Engineer: The site on this DJ-1/PfpI family protein is a stretch of loops and helices where acidic and basic side chains sit close together. How does an antibody Fv hold a surface that water already solvates so well?

The target sequence is: MKPEEYDGLILPGGRAPEYIRLNEHVPRIVGHFFEANKPIGAICHAALVFARLKGHLKGRKLTAYTACRPDVESLGASYVTEPLHVDGNLVSAHAWPDLPGFMREFLRRLDDLTRNQ

The starting Fv is: VH: EVQLLESGGGLVQPGGSLRLSCAASGFEDDYWPSSWVRQAPGKGLEWVSAIFYYDGSTYYADSVKGRFTISRDNSKNTLYLQMNSLRAEDTAVYYCAKAGNYDYYWGQGTLVTVSS VL: DIQMTQSPSSLSASVGDRVTITCRASQSVQNFLNWYQQKPGKAPKLLIYAASNLQSGVPSRFSGSGSGTDFTLTISSLQPEDFATYYCQQAFNPRSLTFGQGTKVEIK

The predicted pose of the binder on its target:
Amino acid sequence: MKPEEYDGLILPGGRAPEYIRLNEHVPRIVGHFFEANKPIGAICHAALVFARLKGHLKGRKLTAYTACRPDVESLGASYVTEPLHVDGNLVSAHAWPDLPGFMREFLRRLDDLTRNQ
Amino acid sequence: EVQLLESGGGLVQPGGSLRLSCAASGFEDDYWPSSWVRQAPGKGLEWVSAIFYYDGSTYYADSVKGRFTISRDNSKNTLYLQMNSLRAEDTAVYYCAKAGNYDYYWGQGTLVTVSS
Amino acid sequence: DIQMTQSPSSLSASVGDRVTITCRASQSVQNFLNWYQQKPGKAPKLLIYAASNLQSGVPSRFSGSGSGTDFTLTISSLQPEDFATYYCQQAFNPRSLTFGQGTKVEIK
Repeated sequence: MKPEEYDGLILPGGRAPEYIRLNEHVPRIVGHFFEANKPIGAICHAALVFARLKGHLKGRKLTAYTACRPDVESLGASYVTEPLHVDGNLVSAHAWPDLPGFMREFLRRLDDLTRNQ
Repeated sequence: EVQLLESGGGLVQPGGSLRLSCAASGFEDDYWPSSWVRQAPGKGLEWVSAIFYYDGSTYYADSVKGRFTISRDNSKNTLYLQMNSLRAEDTAVYYCAKAGNYDYYWGQGTLVTVSS
Repeated sequence: DIQMTQSPSSLSASVGDRVTITCRASQSVQNFLNWYQQKPGKAPKLLIYAASNLQSGVPSRFSGSGSGTDFTLTISSLQPEDFATYYCQQAFNPRSLTFGQGTKVEIK
């Protein structure tokens, strides 16, 4: 997979982050979106994937499933208690009840990026 | 203590080639893009090229595409710029630069003069 | 590429004056805009990041504002050491980090 060919990334919640983060290609794929300042969506447990990245979460603000707060903070980020948060290119949400707002904000960032191409 | 040190500048004839090097030291977190920025005498700053840390993807300004190649040697912590088919308008001080979290680190620059 | 246009290209001002430099992007860069100061013979120095955040060690007389396409760097009370050239840079697209053409500030 060539991440440069895609305009945005969505990281799902549930148990997928526990398995996805074990994949050796995760830093290469996810890291590209941070370095390129492309839209990234992270919902629920998705923040666990960020343990495979270094440096890019320091000083960032995001929300996640409430039980993931220590994991967010261990990255050097600030956990936001709001159910939905936008930090530049990073859109984050608590859980699936927040999915409509999460998708709206993510698609807005994606539209901003592609509208200007 | 972050330091970037460029080398390899000099005088070269049009159509010639030159390779610039940038030695990096003092980086605790080296997870950000590295780039070359140039400045012609008496002129402004011009971004030239970048290479991403995670996937190694490379990007170029239109003015240098096809002629310049950015690369990195991770074992030496060194960034390179291979410059081919040099033109008089490529005459500039070339800076090595590296993004960081809330900062942007610069080297001292190395002068490239393209003249017959 | 996102084009960055600065205004004015140069200006002369007296110590104590309020100086305003503007930067316009050819498309929205959100708040991903940096301001640099460069003195003759030196590498550029970051003053403002993310449109309005003052870099550590930079005097409080410097400030940045704006979002989207229109940005402003302000020096509230110009000092002799502020004689320099100032550049904006968009960081919205790190695959093509473009600079404005620069604004030379001369002290009268």

Analyst: Its contacts have to repay the cost of displacing that water. Every structure and outcome here is a model prediction, not a measurement. Binder residues are marked heavy or light, and numbering runs sequentially along each chain.

Engineer: Take heavy Tyr53 to Trp, in CDR-H2. Is that mutant a tighter or a looser binder than the start?

Analyst: Far looser, by prediction. Heavy Tyr53 makes a backbone hydrogen bond to target Glu35, and the mutant cannot be placed reliably. Trp has the same backbone, so that contact does not explain the loss.

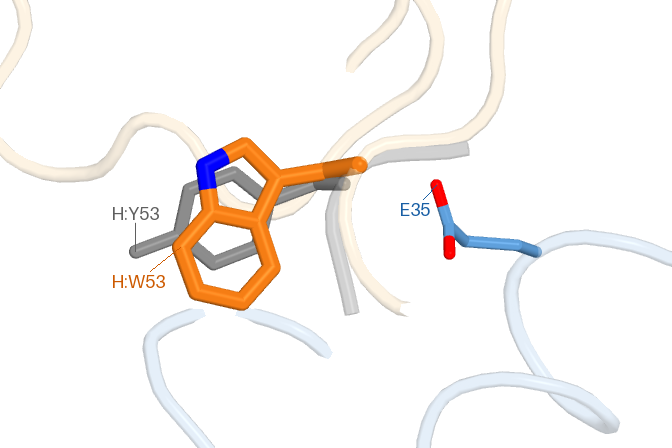
Heavy Tyr53 to Trp beside target Glu35, with the old side chain gray, the new one orange and the target blue. Here and below, any dashes link polar atoms that lie close in one sampled model; the discussion ignores those that don't recur across predictions.

Engineer: Does binding rise after heavy Asp55 to Gly in CDR-H2, with heavy Asn101 to Glu and Tyr102 to Val in CDR-H3?

Analyst: No, predicted binding falls. Glu forms a salt bridge with target Arg60, but hydrogen bonds to target His32 and the backbones of Lys58 and Gly59 disappear, and the smaller Gly and Val only graze the surface. The new charge pair probably cannot cover those losses.

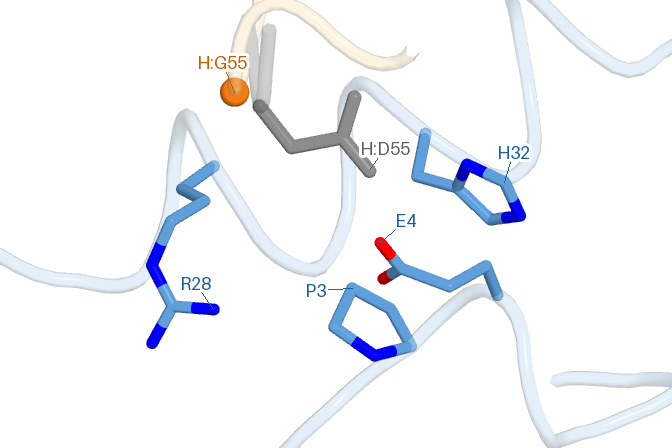
Heavy Asp55 to Gly, with target Glu4, Arg28 and His32.

Engineer: Do heavy Tyr31 to Phe, Tyr54 to Leu and Tyr102 to Leu, one in each heavy CDR, make a gain-of-binding mutant?

Analyst: No, it is predicted to lose heavily, and its pose is uncertain. These tyrosines hydrogen-bond around target Glu35 and the loop from Lys54 to Gly59. Removing their hydroxyls and two rings may undo that network, though no single replacement can be blamed.

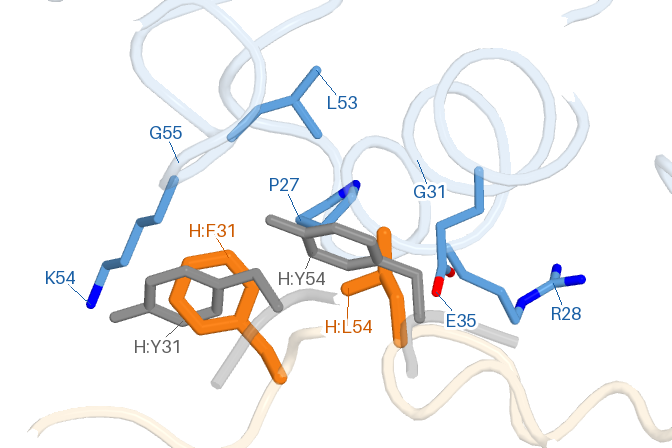
Heavy Tyr54 to Leu and Tyr31 to Phe, with target Pro27, Glu35, Leu53 and Lys54.

Engineer: Could heavy Tyr54 to Trp alone cost some grip?

Analyst: Yes, the modelled grip loosens greatly, leaving no dependable pose. Tyr lies against target Pro27, Gly31, Glu35 and Leu53 and hydrogen-bonds to the Lys54 backbone. A broader, rigid ring may fit that spot poorly.

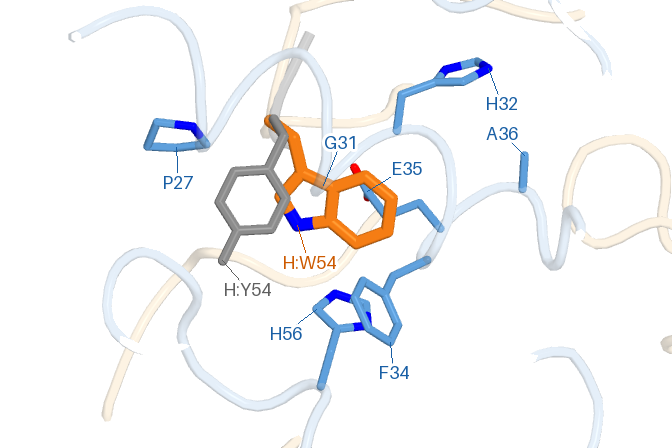
Heavy Tyr54 to Trp, with target Pro27, Gly31 and Glu35.

Engineer: Is the combination of heavy Tyr31 to Leu, Tyr53 to Leu and Tyr102 to Phe tighter or looser?

Analyst: Much looser in the prediction. The original residues meet target Glu35, Lys54, His56 and Gly59. Lost rings or hydroxyls could matter, but without a trustworthy mutant structure the cause stays open. The start remains the incumbent, our best design so far.

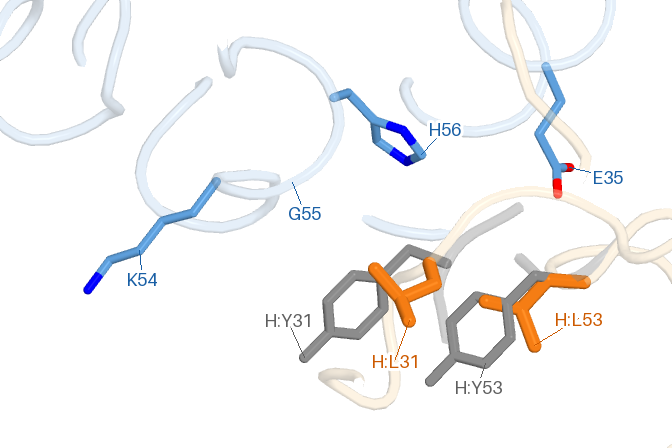
Heavy Tyr31 to Leu and Tyr53 to Leu, with target Glu35, Lys54 and His56.

Engineer: Does binding rise after light Ser28 to Ile, in CDR-L1?

Analyst: Yes, computed binding rises. Ser only brushes target Asn116, whereas Ile rests against Asp112 and makes a backbone hydrogen bond to Asn116. Light Gln30 also reaches target Asp112, and heavy Asp29 meets target Gly55. The branched hydrocarbon probably seats the loop against the target helix. This mutant becomes the incumbent.

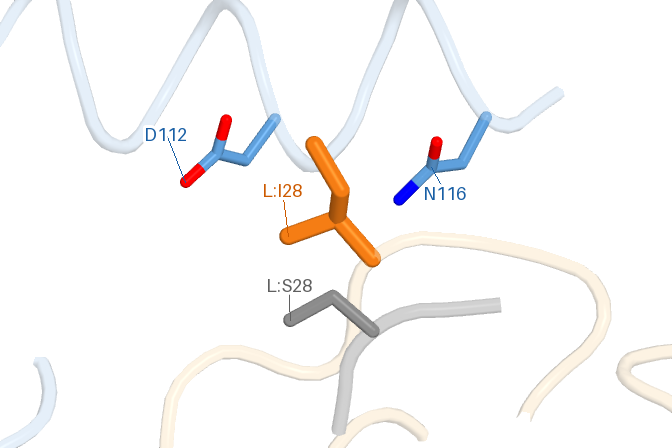
Light Ser28 to Ile, with target Asp112 and Asn116.

Engineer: Should light Ala91 to Gln, in CDR-L3, count as a gain of binding?

Analyst: Yes, a predicted gain. A glancing contact with target Asn37 becomes a backbone hydrogen bond, and light Phe32 adds packing against target Asn89, although heavy Tyr31 leaves target Lys54. Since the new bond uses backbone, Gln may act by adjusting the loop. It joins light Ile28 in the incumbent.

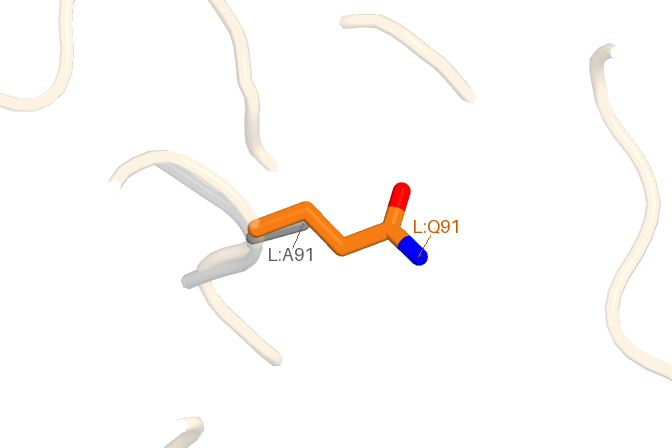
Light Ala91 to Gln, with no target residue near enough to draw.

Engineer: Could heavy Asp55 to Ser cost some grip?

Analyst: Yes, the grip is expected to loosen. Asp sits near the like charges of target Glu4 and Glu35, but it also leans on Arg28 and hydrogen-bonds to His32. Ser keeps neither contact, which apparently outweighs any relief from repulsion.

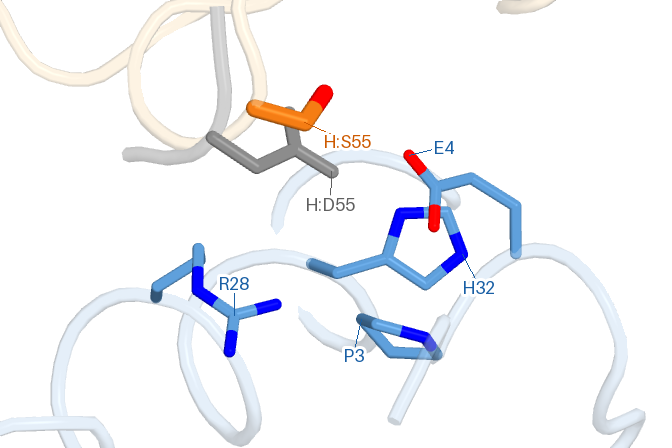
Heavy Asp55 to Ser, with target Glu4, Arg28 and His32.

Engineer: On the present incumbent, is heavy Tyr53 to Trp tighter or looser?

Analyst: Looser, as modelled. Here Tyr also packs against and hydrogen-bonds to target Lys54. Trp retains only the backbone bond to target Glu35, and the salt bridge from heavy Glu28 to target Lys58 breaks. Those losses plausibly account for the drop in this setting.

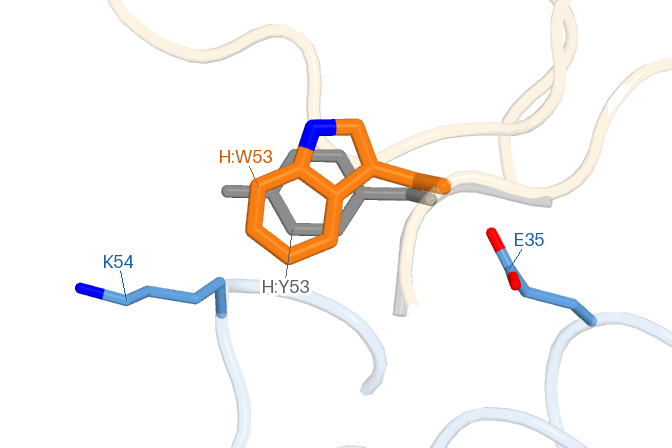
Heavy Tyr53 to Trp, with target Glu35 and Lys54.

Engineer: Does binding rise with heavy Asn101 to Asp, light Gln30 to Asp and light Gln91 to Ser?

Analyst: No, predicted binding falls sharply. Heavy Asp101 trades a bond to the backbone of target Lys58 for a salt bridge, while heavy Glu28 loses its own bridge to that lysine. Light Asp30 leaves target Asp112, perhaps repelled, and light Ile28 loses it too. Hydrogen bonds from light position 91 to target Asn37 and heavy Tyr102 to target Asp87 also go. The blame cannot be divided.

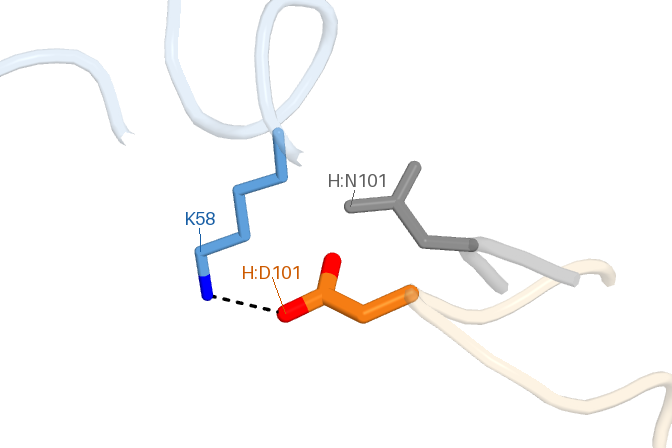
Heavy Asn101 to Asp, with target Lys58.

Engineer: Is heavy Tyr31 to Phe, by itself, a gain-of-binding mutant?

Analyst: No, it is predicted to be about neutral. Tyr rests on target His56, while Phe skims Glu35, Lys54 and His56. The hydroxyl seems to contribute little here, and the incumbent keeps Tyr.

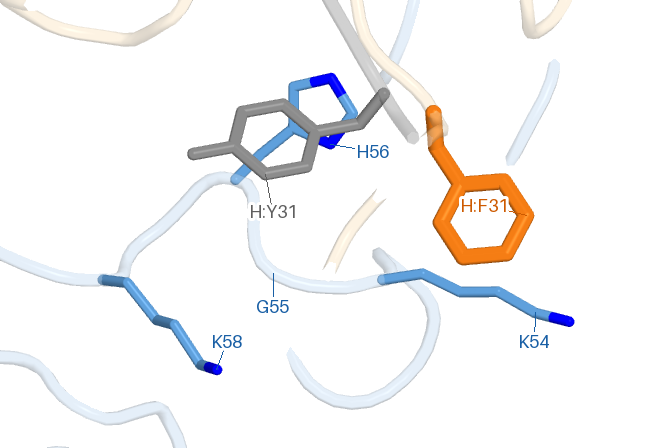
Heavy Tyr31 to Phe, with target Lys54, Gly55, His56 and Lys58.

Engineer: Could light Gln30 to Asn, in CDR-L1, cost some grip?

Analyst: Yes, the computed grip loosens. Gln packs against target Asp112 and hydrogen-bonds to it. Asn offers the same amide one carbon shorter and hardly gets there, suggesting that reach matters. Light Ile28 also slips off that aspartate, and heavy Glu28 loses its salt bridge.

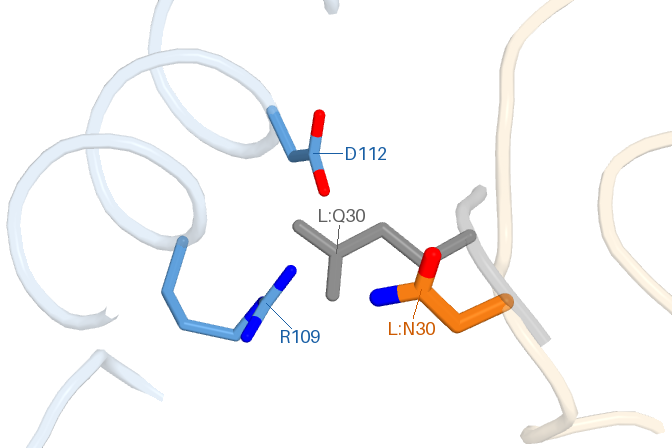
Light Gln30 to Asn, with target Arg109 and Asp112.

Engineer: Is light Pro94 to Ile, in CDR-L3, tighter or looser than the incumbent?

Analyst: Looser, by prediction. Pro lies against target Ala36 and Asn37, and Ile keeps only Ala36. Proline's ring may also hold the loop in a useful shape.

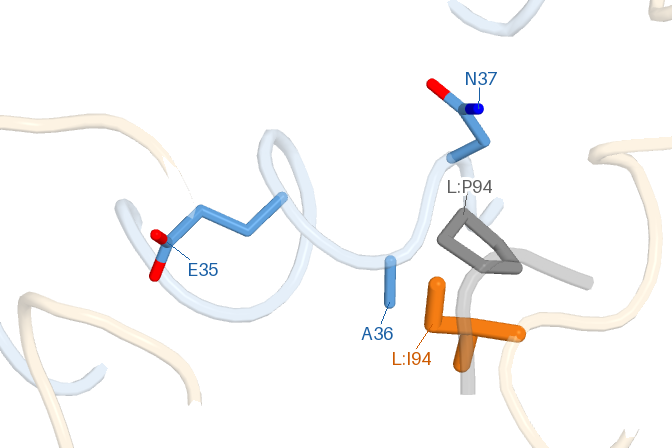
Light Pro94 to Ile, with target Glu35, Ala36 and Asn37.

Engineer: Does binding rise after heavy Tyr53 to Trp and Tyr54 to Arg, with heavy Ala99 to Lys in CDR-H3?

Analyst: Yes, modelled binding rises. Arg exchanges the tyrosine's broad packing for a salt bridge with target Glu35, against which heavy Trp32 now packs. Heavy Trp53 gives up its predecessor's contacts, heavy position 99 has no lasting contact before or after, and heavy Asp55 draws away from target Glu4 and Arg28. The charge pair is a plausible cause, but no mutant isolates it. All three replacements enter the incumbent.

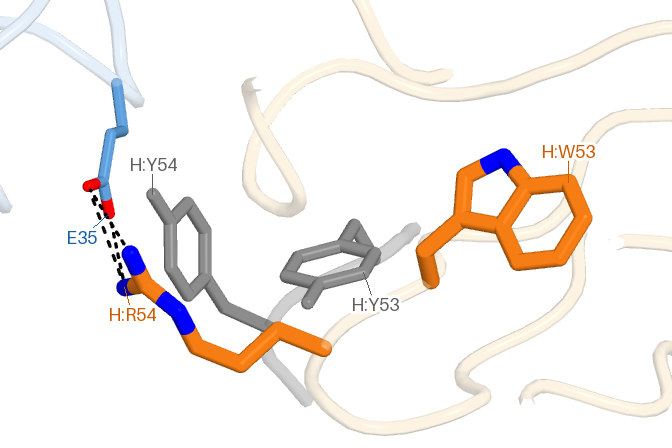
Heavy Tyr54 to Arg and Tyr53 to Trp, with target Glu35.

Engineer: Do light Gln30 to Thr and Asn31 to Arg in CDR-L1, with light Asn53 to Asp in CDR-L2, amount to a gain of binding?

Analyst: No, the predicted loss is large, with no reliable pose. In the incumbent, light Gln30 hydrogen-bonds to target Asp112 and the Asn89 backbone, light Asn31 grazes target Asp87 and Gly88, and light Asn53 bonds to target Lys61. Thr may be too short, but its effect cannot be separated from the new charges.

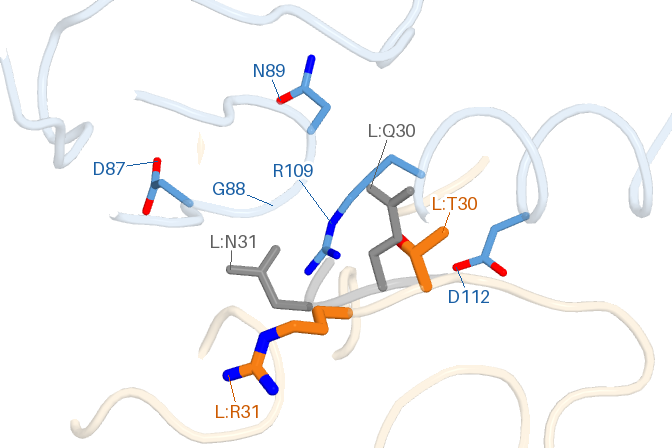
Light Gln30 to Thr and Asn31 to Arg, with target Asp87, Gly88, Asn89 and Asp112.

Engineer: Which design comes out best overall?

Analyst: The one carrying light Ile28 and Gln91 with heavy Trp53, Arg54 and Lys99. It is predicted to bind far better than the start, with a confidently modelled interface.

Its sequence is: VH: EVQLLESGGGLVQPGGSLRLSCAASGFEDDYWPSSWVRQAPGKGLEWVSAIFWRDGSTYYADSVKGRFTISRDNSKNTLYLQMNSLRAEDTAVYYCAKKGNYDYYWGQGTLVTVSS VL: DIQMTQSPSSLSASVGDRVTITCRASQIVQNFLNWYQQKPGKAPKLLIYAASNLQSGVPSRFSGSGSGTDFTLTISSLQPEDFATYYCQQQFNPRSLTFGQGTKVEIK

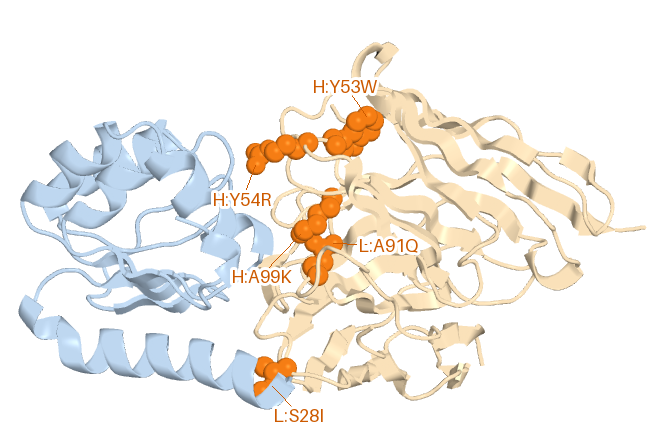
The whole final complex, with the target pale blue, the binder pale orange and side chains that differ from the start as orange spheres.

Engineer: What does this target want from a binder?

Analyst: On the light chain, the predictions favor a branched hydrophobic Ile28 against target Asp112 and Arg115, and a long, neutral Gln30 reaching Asp112. Light Phe32 covers target Asn37, Gly88 and Asn89, while light Gln91 and Phe92 bond to Asn37 through backbone, with Pro preferred to Ile at light position 94.

On the heavy chain, they favor complementary charges: Glu28 facing target Lys58, and Arg54, alongside its companion replacements, facing target Glu35. The rings of heavy Tyr31 and Trp32 pack against that glutamate. Heavy Asn101 offers an amide to the target's loop backbone, and heavy Tyr102 hydrogen-bonds to target Arg60 and Asp87.

They disfavor shortening side chains that reach polar partners, replacing several heavy tyrosines with Leu or Phe at once, and introducing Trp alone at heavy position 53 or 54. A new salt bridge is no guarantee either, since its value appears to depend on what the rest of the interface gives up.